# A nanobody interface with a BolA-related protein

The target was a BolA (bacterial stress-induced morphogen)-related protein from Opisthokonta.

Target sequence: MSAVPPEALRSKLESGLVSFKHADIIDSSSGCGMSYSIVVVADDFEGLNTLKRNRLVNSILAEEIAQLHAFSQKTLTSAQYLAQGGKIAANP

Starting nanobody, numbered sequentially along the chain: EVQLVESGGGLVQAGGSLRLSCVASGITSDRLLNAWYRQPPGNERDWVATIIDGDPYYADSVKGRFTVSRDNAKNTLYLQMNSLEPEDTATYYCWDWENKIWGQGTLVTVSS

Structure prediction before any mutation:
Amino acid sequence: MSAVPPEALRSKLESGLVSFKHADIIDSSSGCGMSYSIVVVADDFEGLNTLKRNRLVNSILAEEIAQLHAFSQKTLTSAQYLAQGGKIAANP
Amino acid sequence: EVQLVESGGGLVQAGGSLRLSCVASGITSDRLLNAWYRQPPGNERDWVATIIDGDPYYADSVKGRFTVSRDNAKNTLYLQMNSLEPEDTATYYCWDWENKIWGQGTLVTVSS
Repeated sequence: MSAVPPEALRSKLESGLVSFKHADIIDSSSGCGMSYSIVVVADDFEGLNTLKRNRLVNSILAEEIAQLHAFSQKTLTSAQYLAQGGKIAANP
Repeated sequence: EVQLVESGGGLVQAGGSLRLSCVASGITSDRLLNAWYRQPPGNERDWVATIIDGDPYYADSVKGRFTVSRDNAKNTLYLQMNSLEPEDTATYYCWDWENKIWGQGTLVTVSS
């Protein structure tokens, strides 16, 4: 069983979303790379309900999710993220 | 290899209509996660419409005037554009989330 590094999830989200803004990627398997909880901020989600937003992310991360024991996601537009007090951090 | 080819653009007067097509080649299964974007001259690429598993979604600026649809048998995505306005002038691109690819674009020019 191969662990999935968080960088693999981030790279796929950044390349697969047209208007990617931000992601929080939390290994919920104590760093073992087997379970993740993520927050994804992208304006690709504008106009879509939650089911359709999740459909997009599942397609983008299909290979990675297939290797995971558990996966959960929260999908927000930039406006929704800012309204919840979120801030878009500068990337390194 | 998957390629997307847009067509149907051209010059049209305000109030007119155009139908854009995006034909996918090399696809071995249904591609059900598609969108139209447009890039006005000198501006960033803007979202226009999305179709996911047959359900259409629209930017507020085009609701009621544009209709996105897909013919799965032909692997073709359509954008029917009615009541065109000069502000709709842009290069229109189709996008596929599954394959992460853009088409080459088709230019729409709406004159007043």

All structures and outcomes described here were computed, and none was measured.

## Contacts from the three CDR loops

The first step combined L33→P, Y57→F and K100→R in the binder. L33 had rested against target R55 and L56, Y57 against L48 and K52, and K100 against G16. The variant was predicted to bind far worse, so the starting design remained the template. It could not be placed reliably on the target, leaving no contacts to explain the loss.

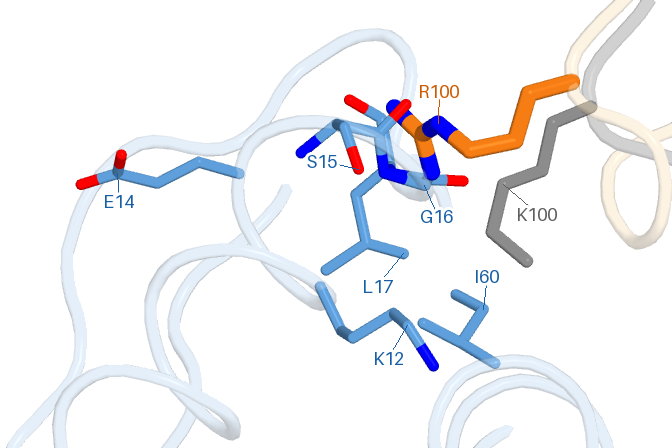
Binder K100→R near target K12, S15 and G16, with the old side chain gray, the new one orange and target residues blue. These views use one predicted model apiece and draw its polar contacts as dashes; some don't hold up in repeat predictions, and the text doesn't count them.

Next came L32→I and I52→D. Binder L32 had only grazed target R55, whereas I52 lay against L48, K52 and L56 and formed a backbone hydrogen bond to K52. The pair scored far below the template and was dropped. No reliable pose emerged, though a carboxylate would plausibly be costly beside the target's leucines.

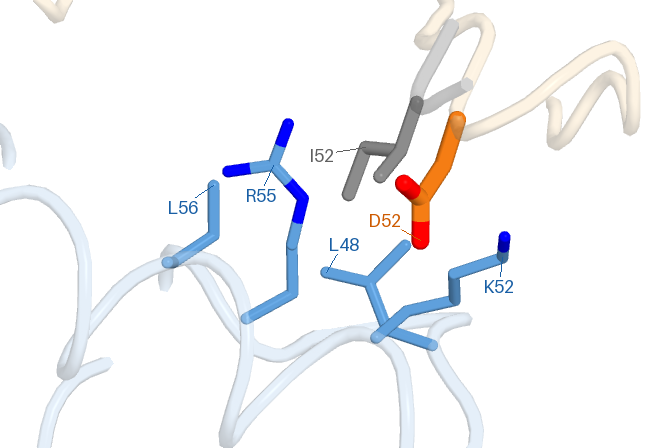
Binder I52→D among target L48, K52, R55 and L56.

The third step introduced W97→Y and K100→R in CDR3. W97 had hydrogen-bonded to target D44 and packed against D44 and L56, while K100 touched G16. This variant was predicted to bind better and became the template. Y97 preserved the tryptophan's contacts, and R100 added packing against target K12 and a hydrogen bond to S15. These gains may have outweighed the like charge of K12, although neither substitution was tested alone.

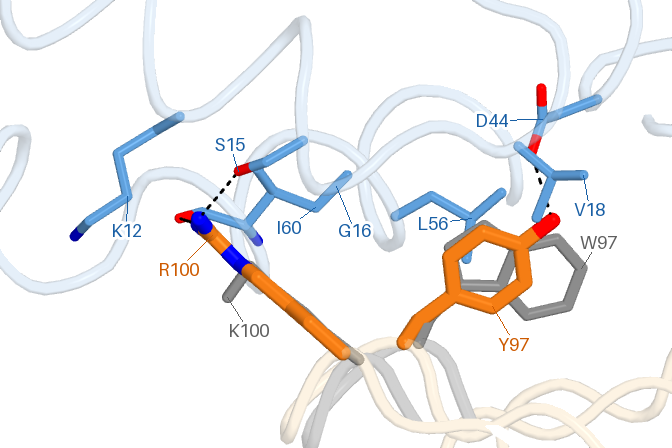
Binder W97→Y and K100→R with target K12, S15, G16, D44 and L56.

L33→P and Y57→F then returned, accompanied by E98→T. In this template, binder L33 contacted target R55 and L56, Y57 contacted L48, and E98 brushed S59. Together they were predicted to strengthen binding, and all were carried forward. P33 sat against target L56 and S59, F57 covered L48 and K52, and T98 remained peripheral. Binder Y97 also gained packing with target L17 and I60, and R100 with S15, suggesting a closer overall fit. The effect of the proline and phenylalanine thus appeared to depend on the surrounding sequence.

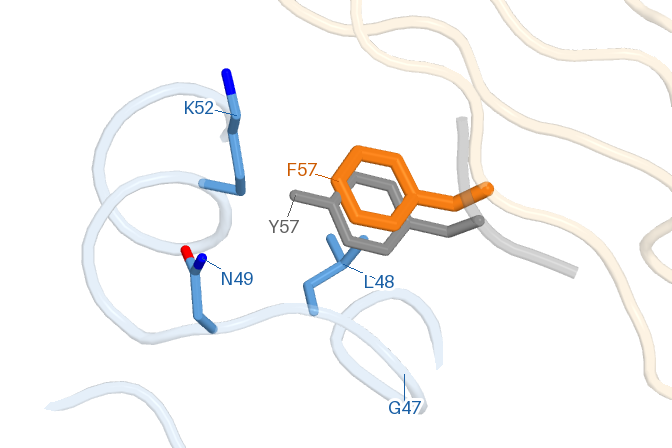
Binder Y57→F beside target L48 and K52.

## CDR1 and binder position 97

S29→L and L32→H altered CDR1 residues that had no persistent contact with the target. The variant scored above the template and replaced it. Neither new side chain made a lasting contact either, so any benefit was presumably indirect, perhaps through loop shape.

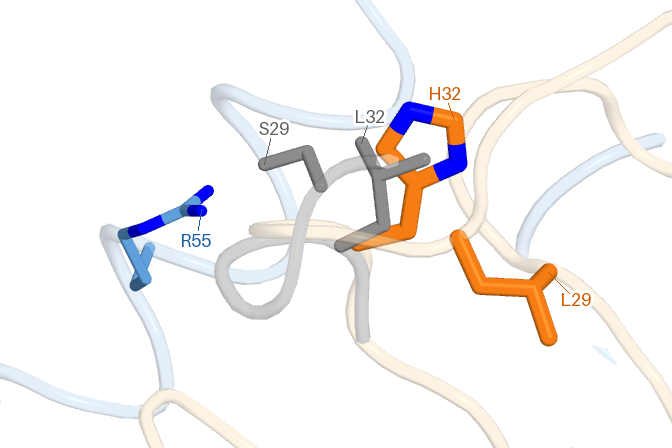
Binder S29→L and L32→H, with target R55.

The following step paired R31→E with Y97→M. Binder R31 had formed a backbone hydrogen bond to target R55, and Y97 had hydrogen-bonded to D44 while packing against D44, L56 and I60. Predicted binding was far worse, and the template stood. The nanobody adopted a different pose, with E31 out of contact and M97 against target R55, N58 and S59. Methionine lacks both ring and hydroxyl, and probably could not hold the tyrosine's site.

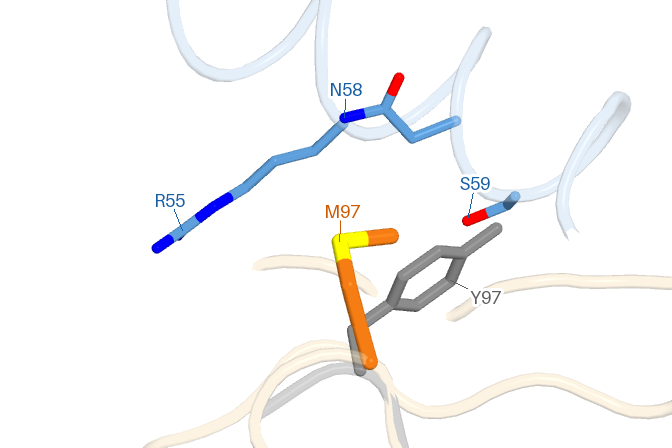
Binder Y97→M with target R55, N58 and S59.

## The CDR2 aspartates and CDR3

R31→Q was tried with D53→P. Alongside R31's backbone bond to target R55, binder D53 had formed salt bridges with K52 and R55. The substitutions were predicted to weaken binding greatly and were discarded. Q31 made no steady contact, and P33's neighbouring loop now met target R55 through P53 by packing alone. Leaving this basic patch without the aspartate's charge was a likely cause.

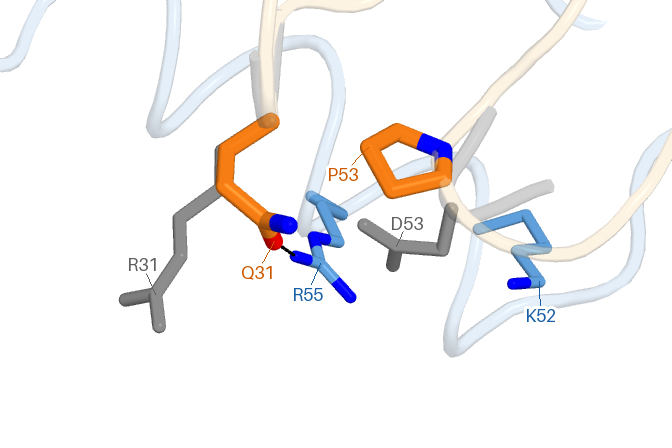
Binder D53→P and R31→Q near target K52 and R55.

D53→T and Y97→F changed the binder's salt-bridging aspartate and the tyrosine bonded to target D44. The variant scored below the template and was not kept. T53 hydrogen-bonded to target K52 and touched R55, while F97 retained L56 and I60 but lost D44. These partial replacements may explain why the decline was not larger.

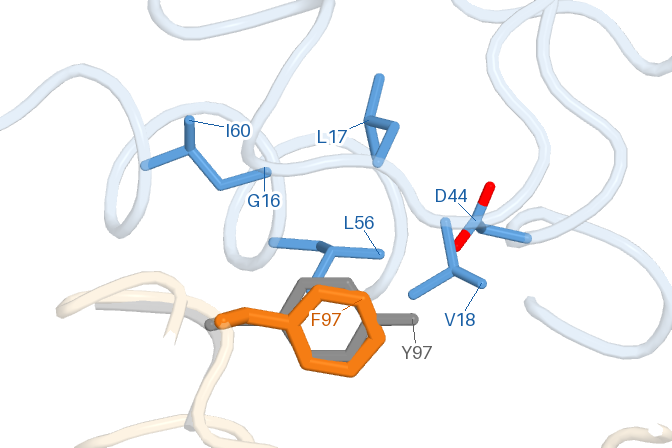
Binder Y97→F with target D44, L56 and I60.

Another step combined D55→E, Y97→L and T98→V. Binder D55 had packed and formed a salt bridge with target K52, Y97 had spanned D44, L56 and I60, and T98 had skimmed S59. The result was predicted to bind far worse and was set aside. Without a dependable pose the cause was uncertain, but glutamate preserved the charge, whereas leucine gave up both aromatic packing and hydrogen bonding.

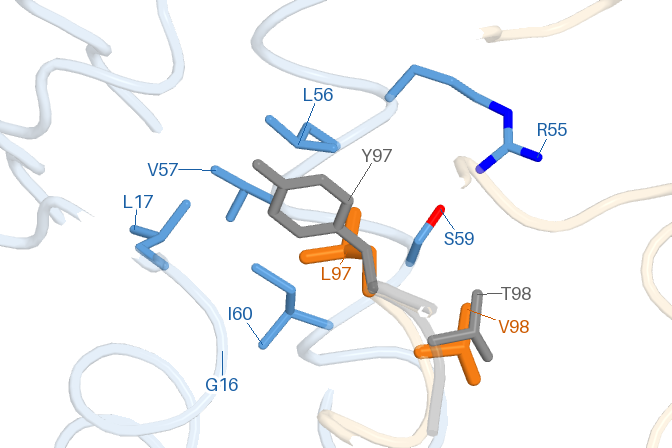
Binder Y97→L and T98→V near target L56, S59 and I60.

## The edges of the interface

D30→E, R31→G and N34→L all fell in CDR1, and of the old residues only R31 engaged the target, through its backbone bond to R55. The variant scored about level with the template, which was retained. None of the new residues made lasting contact, implying that the arginine and its bond were dispensable in this setting.

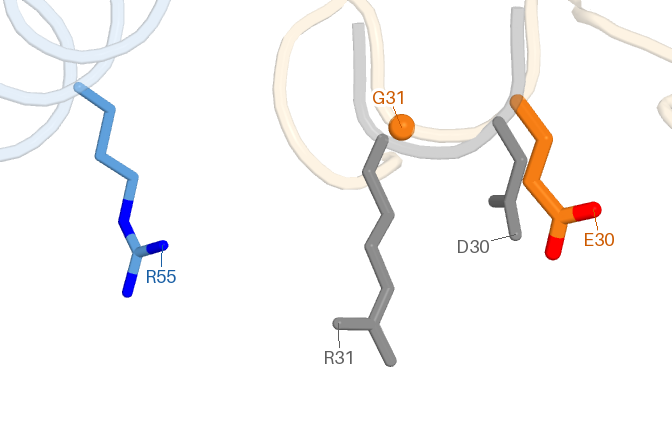
Binder R31→G and D30→E near target R55.

In CDR3, T98→N accompanied R100→L. T98 had lain at the fringe of target S59, while R100 packed against K12 and G16 and hydrogen-bonded to S15. The pair was predicted to weaken binding and was not adopted. L100 touched target K12, G16 and I60, and new hydrogen bonds joined binder N98 to the S59 backbone, H32 to S59, and the Y97 backbone to that of I60. The lost S15 bond may have mattered more than these additions or the relief of charge repulsion.

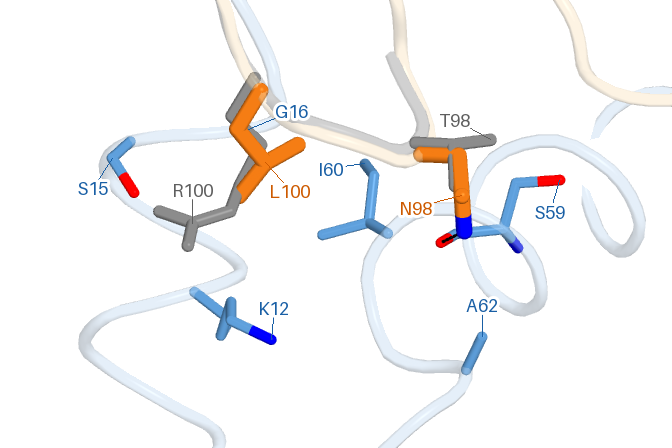
Binder R100→L and T98→N with target K12, S15, G16, S59 and I60.

## Around target K52 and R55

P33→N and D53→Y replaced the binder proline lying against target L56 and S59 and the aspartate paired with K52 and R55. The variant scored far below the template, which stayed. N33 hydrogen-bonded to target S59, and Y53 merely leaned on R55. Binder W47 gained target E46 and G47, but W95 lost G16 and Y97 lost I60. Removing the salt bridges and the proline's packing may have unsettled the wider interface.

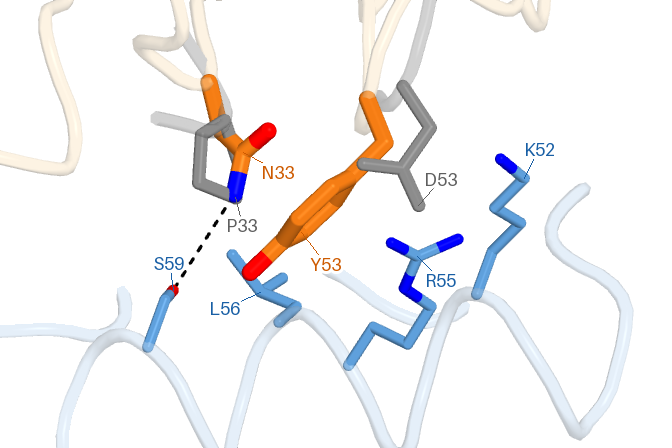
Binder D53→Y and P33→N with target K52, R55, L56 and S59.

R31→E was next paired with I52→M. Binder R31 had its backbone bond to target R55, and I52 packed against L48 and K52, with a backbone bond to the latter. This design was predicted to bind worse and was dropped. All those contacts survived, and M52 even reached target R55, so the contacts did not explain the decline. Methionine's greater flexibility was one possibility.

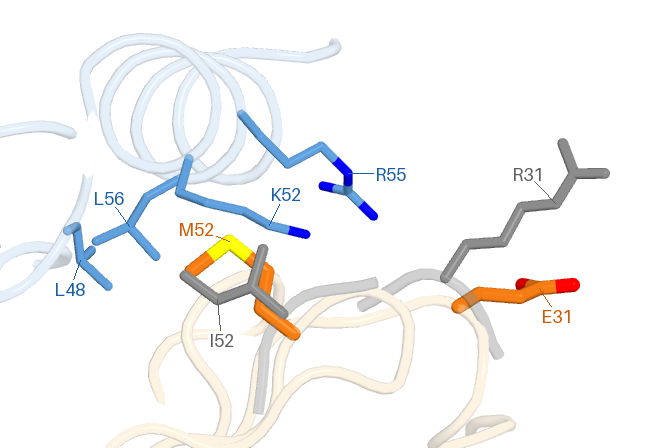
Binder I52→M and R31→E with target L48, K52 and R55.

D53→N and D55→L neutralized the binder aspartates that shared target K52, with D53 also bridging to R55. They were predicted to weaken binding sharply and were not retained. No credible pose was obtained, consistent with a need for negative charge opposite this patch.

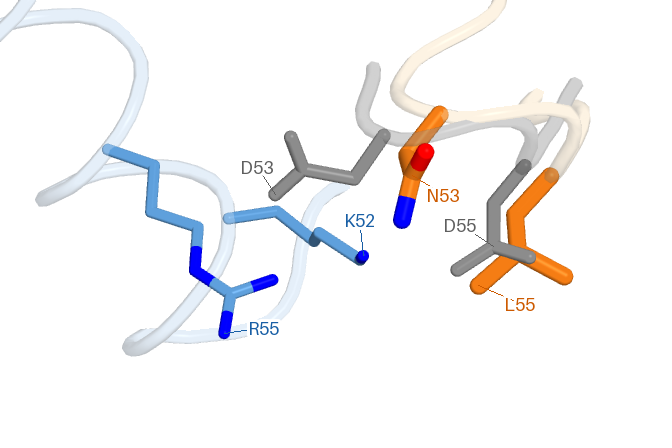
Binder D53→N and D55→L near target K52 and R55.

## The packing residues of CDR3 and CDR2

Y97→S was combined with T98→Y. Binder Y97 had engaged target D44, L56 and I60, whereas T98 scarcely reached S59. The variant scored far below the template and was discarded. The pose shifted, and neither new residue held a contact. Serine was probably too short to fill the site, and an adjacent tyrosine did not compensate.

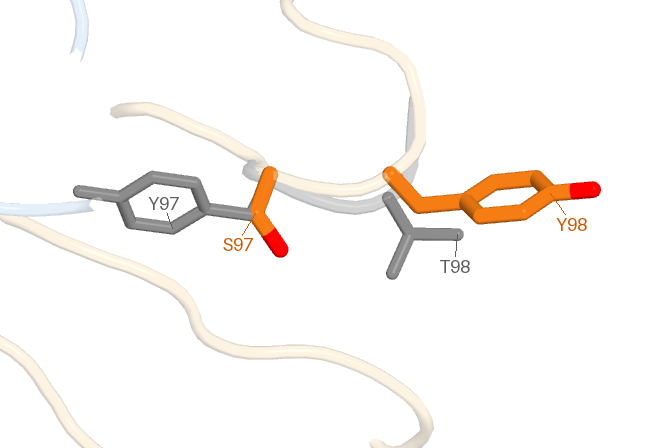
The binder substitutions Y97→S and T98→Y.

I52→A and F57→W changed binder residues that both lay against target L48 and K52. The pair was predicted to bind far worse, leaving the template unchanged. W57 kept those contacts, but A52 had only a backbone bond, now to target R55. Binder D53 lost its salt bridge to K52, D55 its packing on K52, and Y97 its packing on D44. The smaller alanine, the larger tryptophan or both may have displaced CDR2.

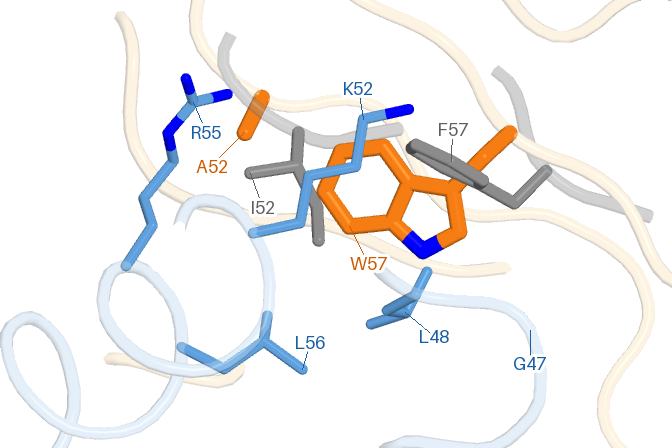
Binder I52→A and F57→W with target L48, K52 and R55.

## The whole interface

The best design came from the fifth step and carried S29→L, L32→H, L33→P, Y57→F, W97→Y, E98→T and K100→R. It was predicted to bind far better than the starting nanobody, with a confidently modelled interface.

Final sequence: EVQLVESGGGLVQAGGSLRLSCVASGITLDRHPNAWYRQPPGNERDWVATIIDGDPFYADSVKGRFTVSRDNAKNTLYLQMNSLEPEDTATYYCWDYTNRIWGQGTLVTVSS

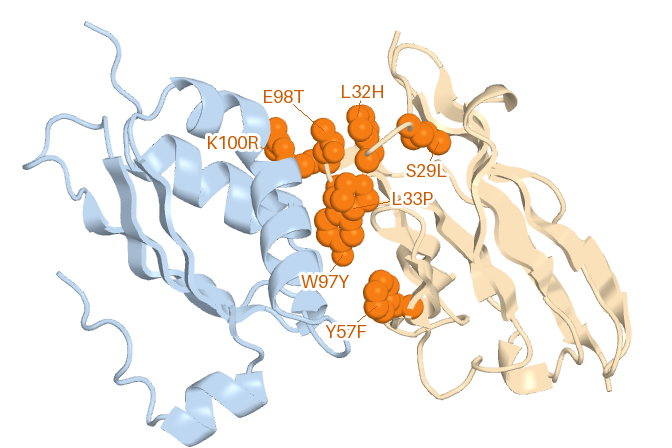
The final complex, with the target pale blue, the binder pale orange and the substituted side chains as orange spheres.

The predictions favored aspartates at binder positions 53 and 55 opposite target K52 and R55, with I52 and F57 covering L48 and K52. At binder position 97 they favored an aromatic hydrogen-bond donor, preferably tyrosine, spanning target D44, L56 and I60. Binder P33 suited target L56 and S59 in this background, and R100 suited S15 and G16. Binder Y37, W95 and W102 packed against target V18 but were never varied.

Because substitutions came in groups, individual contributions remained inferences. The pattern nevertheless argued against neutralizing the CDR2 aspartates, placing a small or charged residue at binder position 52, or removing the ring or hydrogen-bond donor at position 97.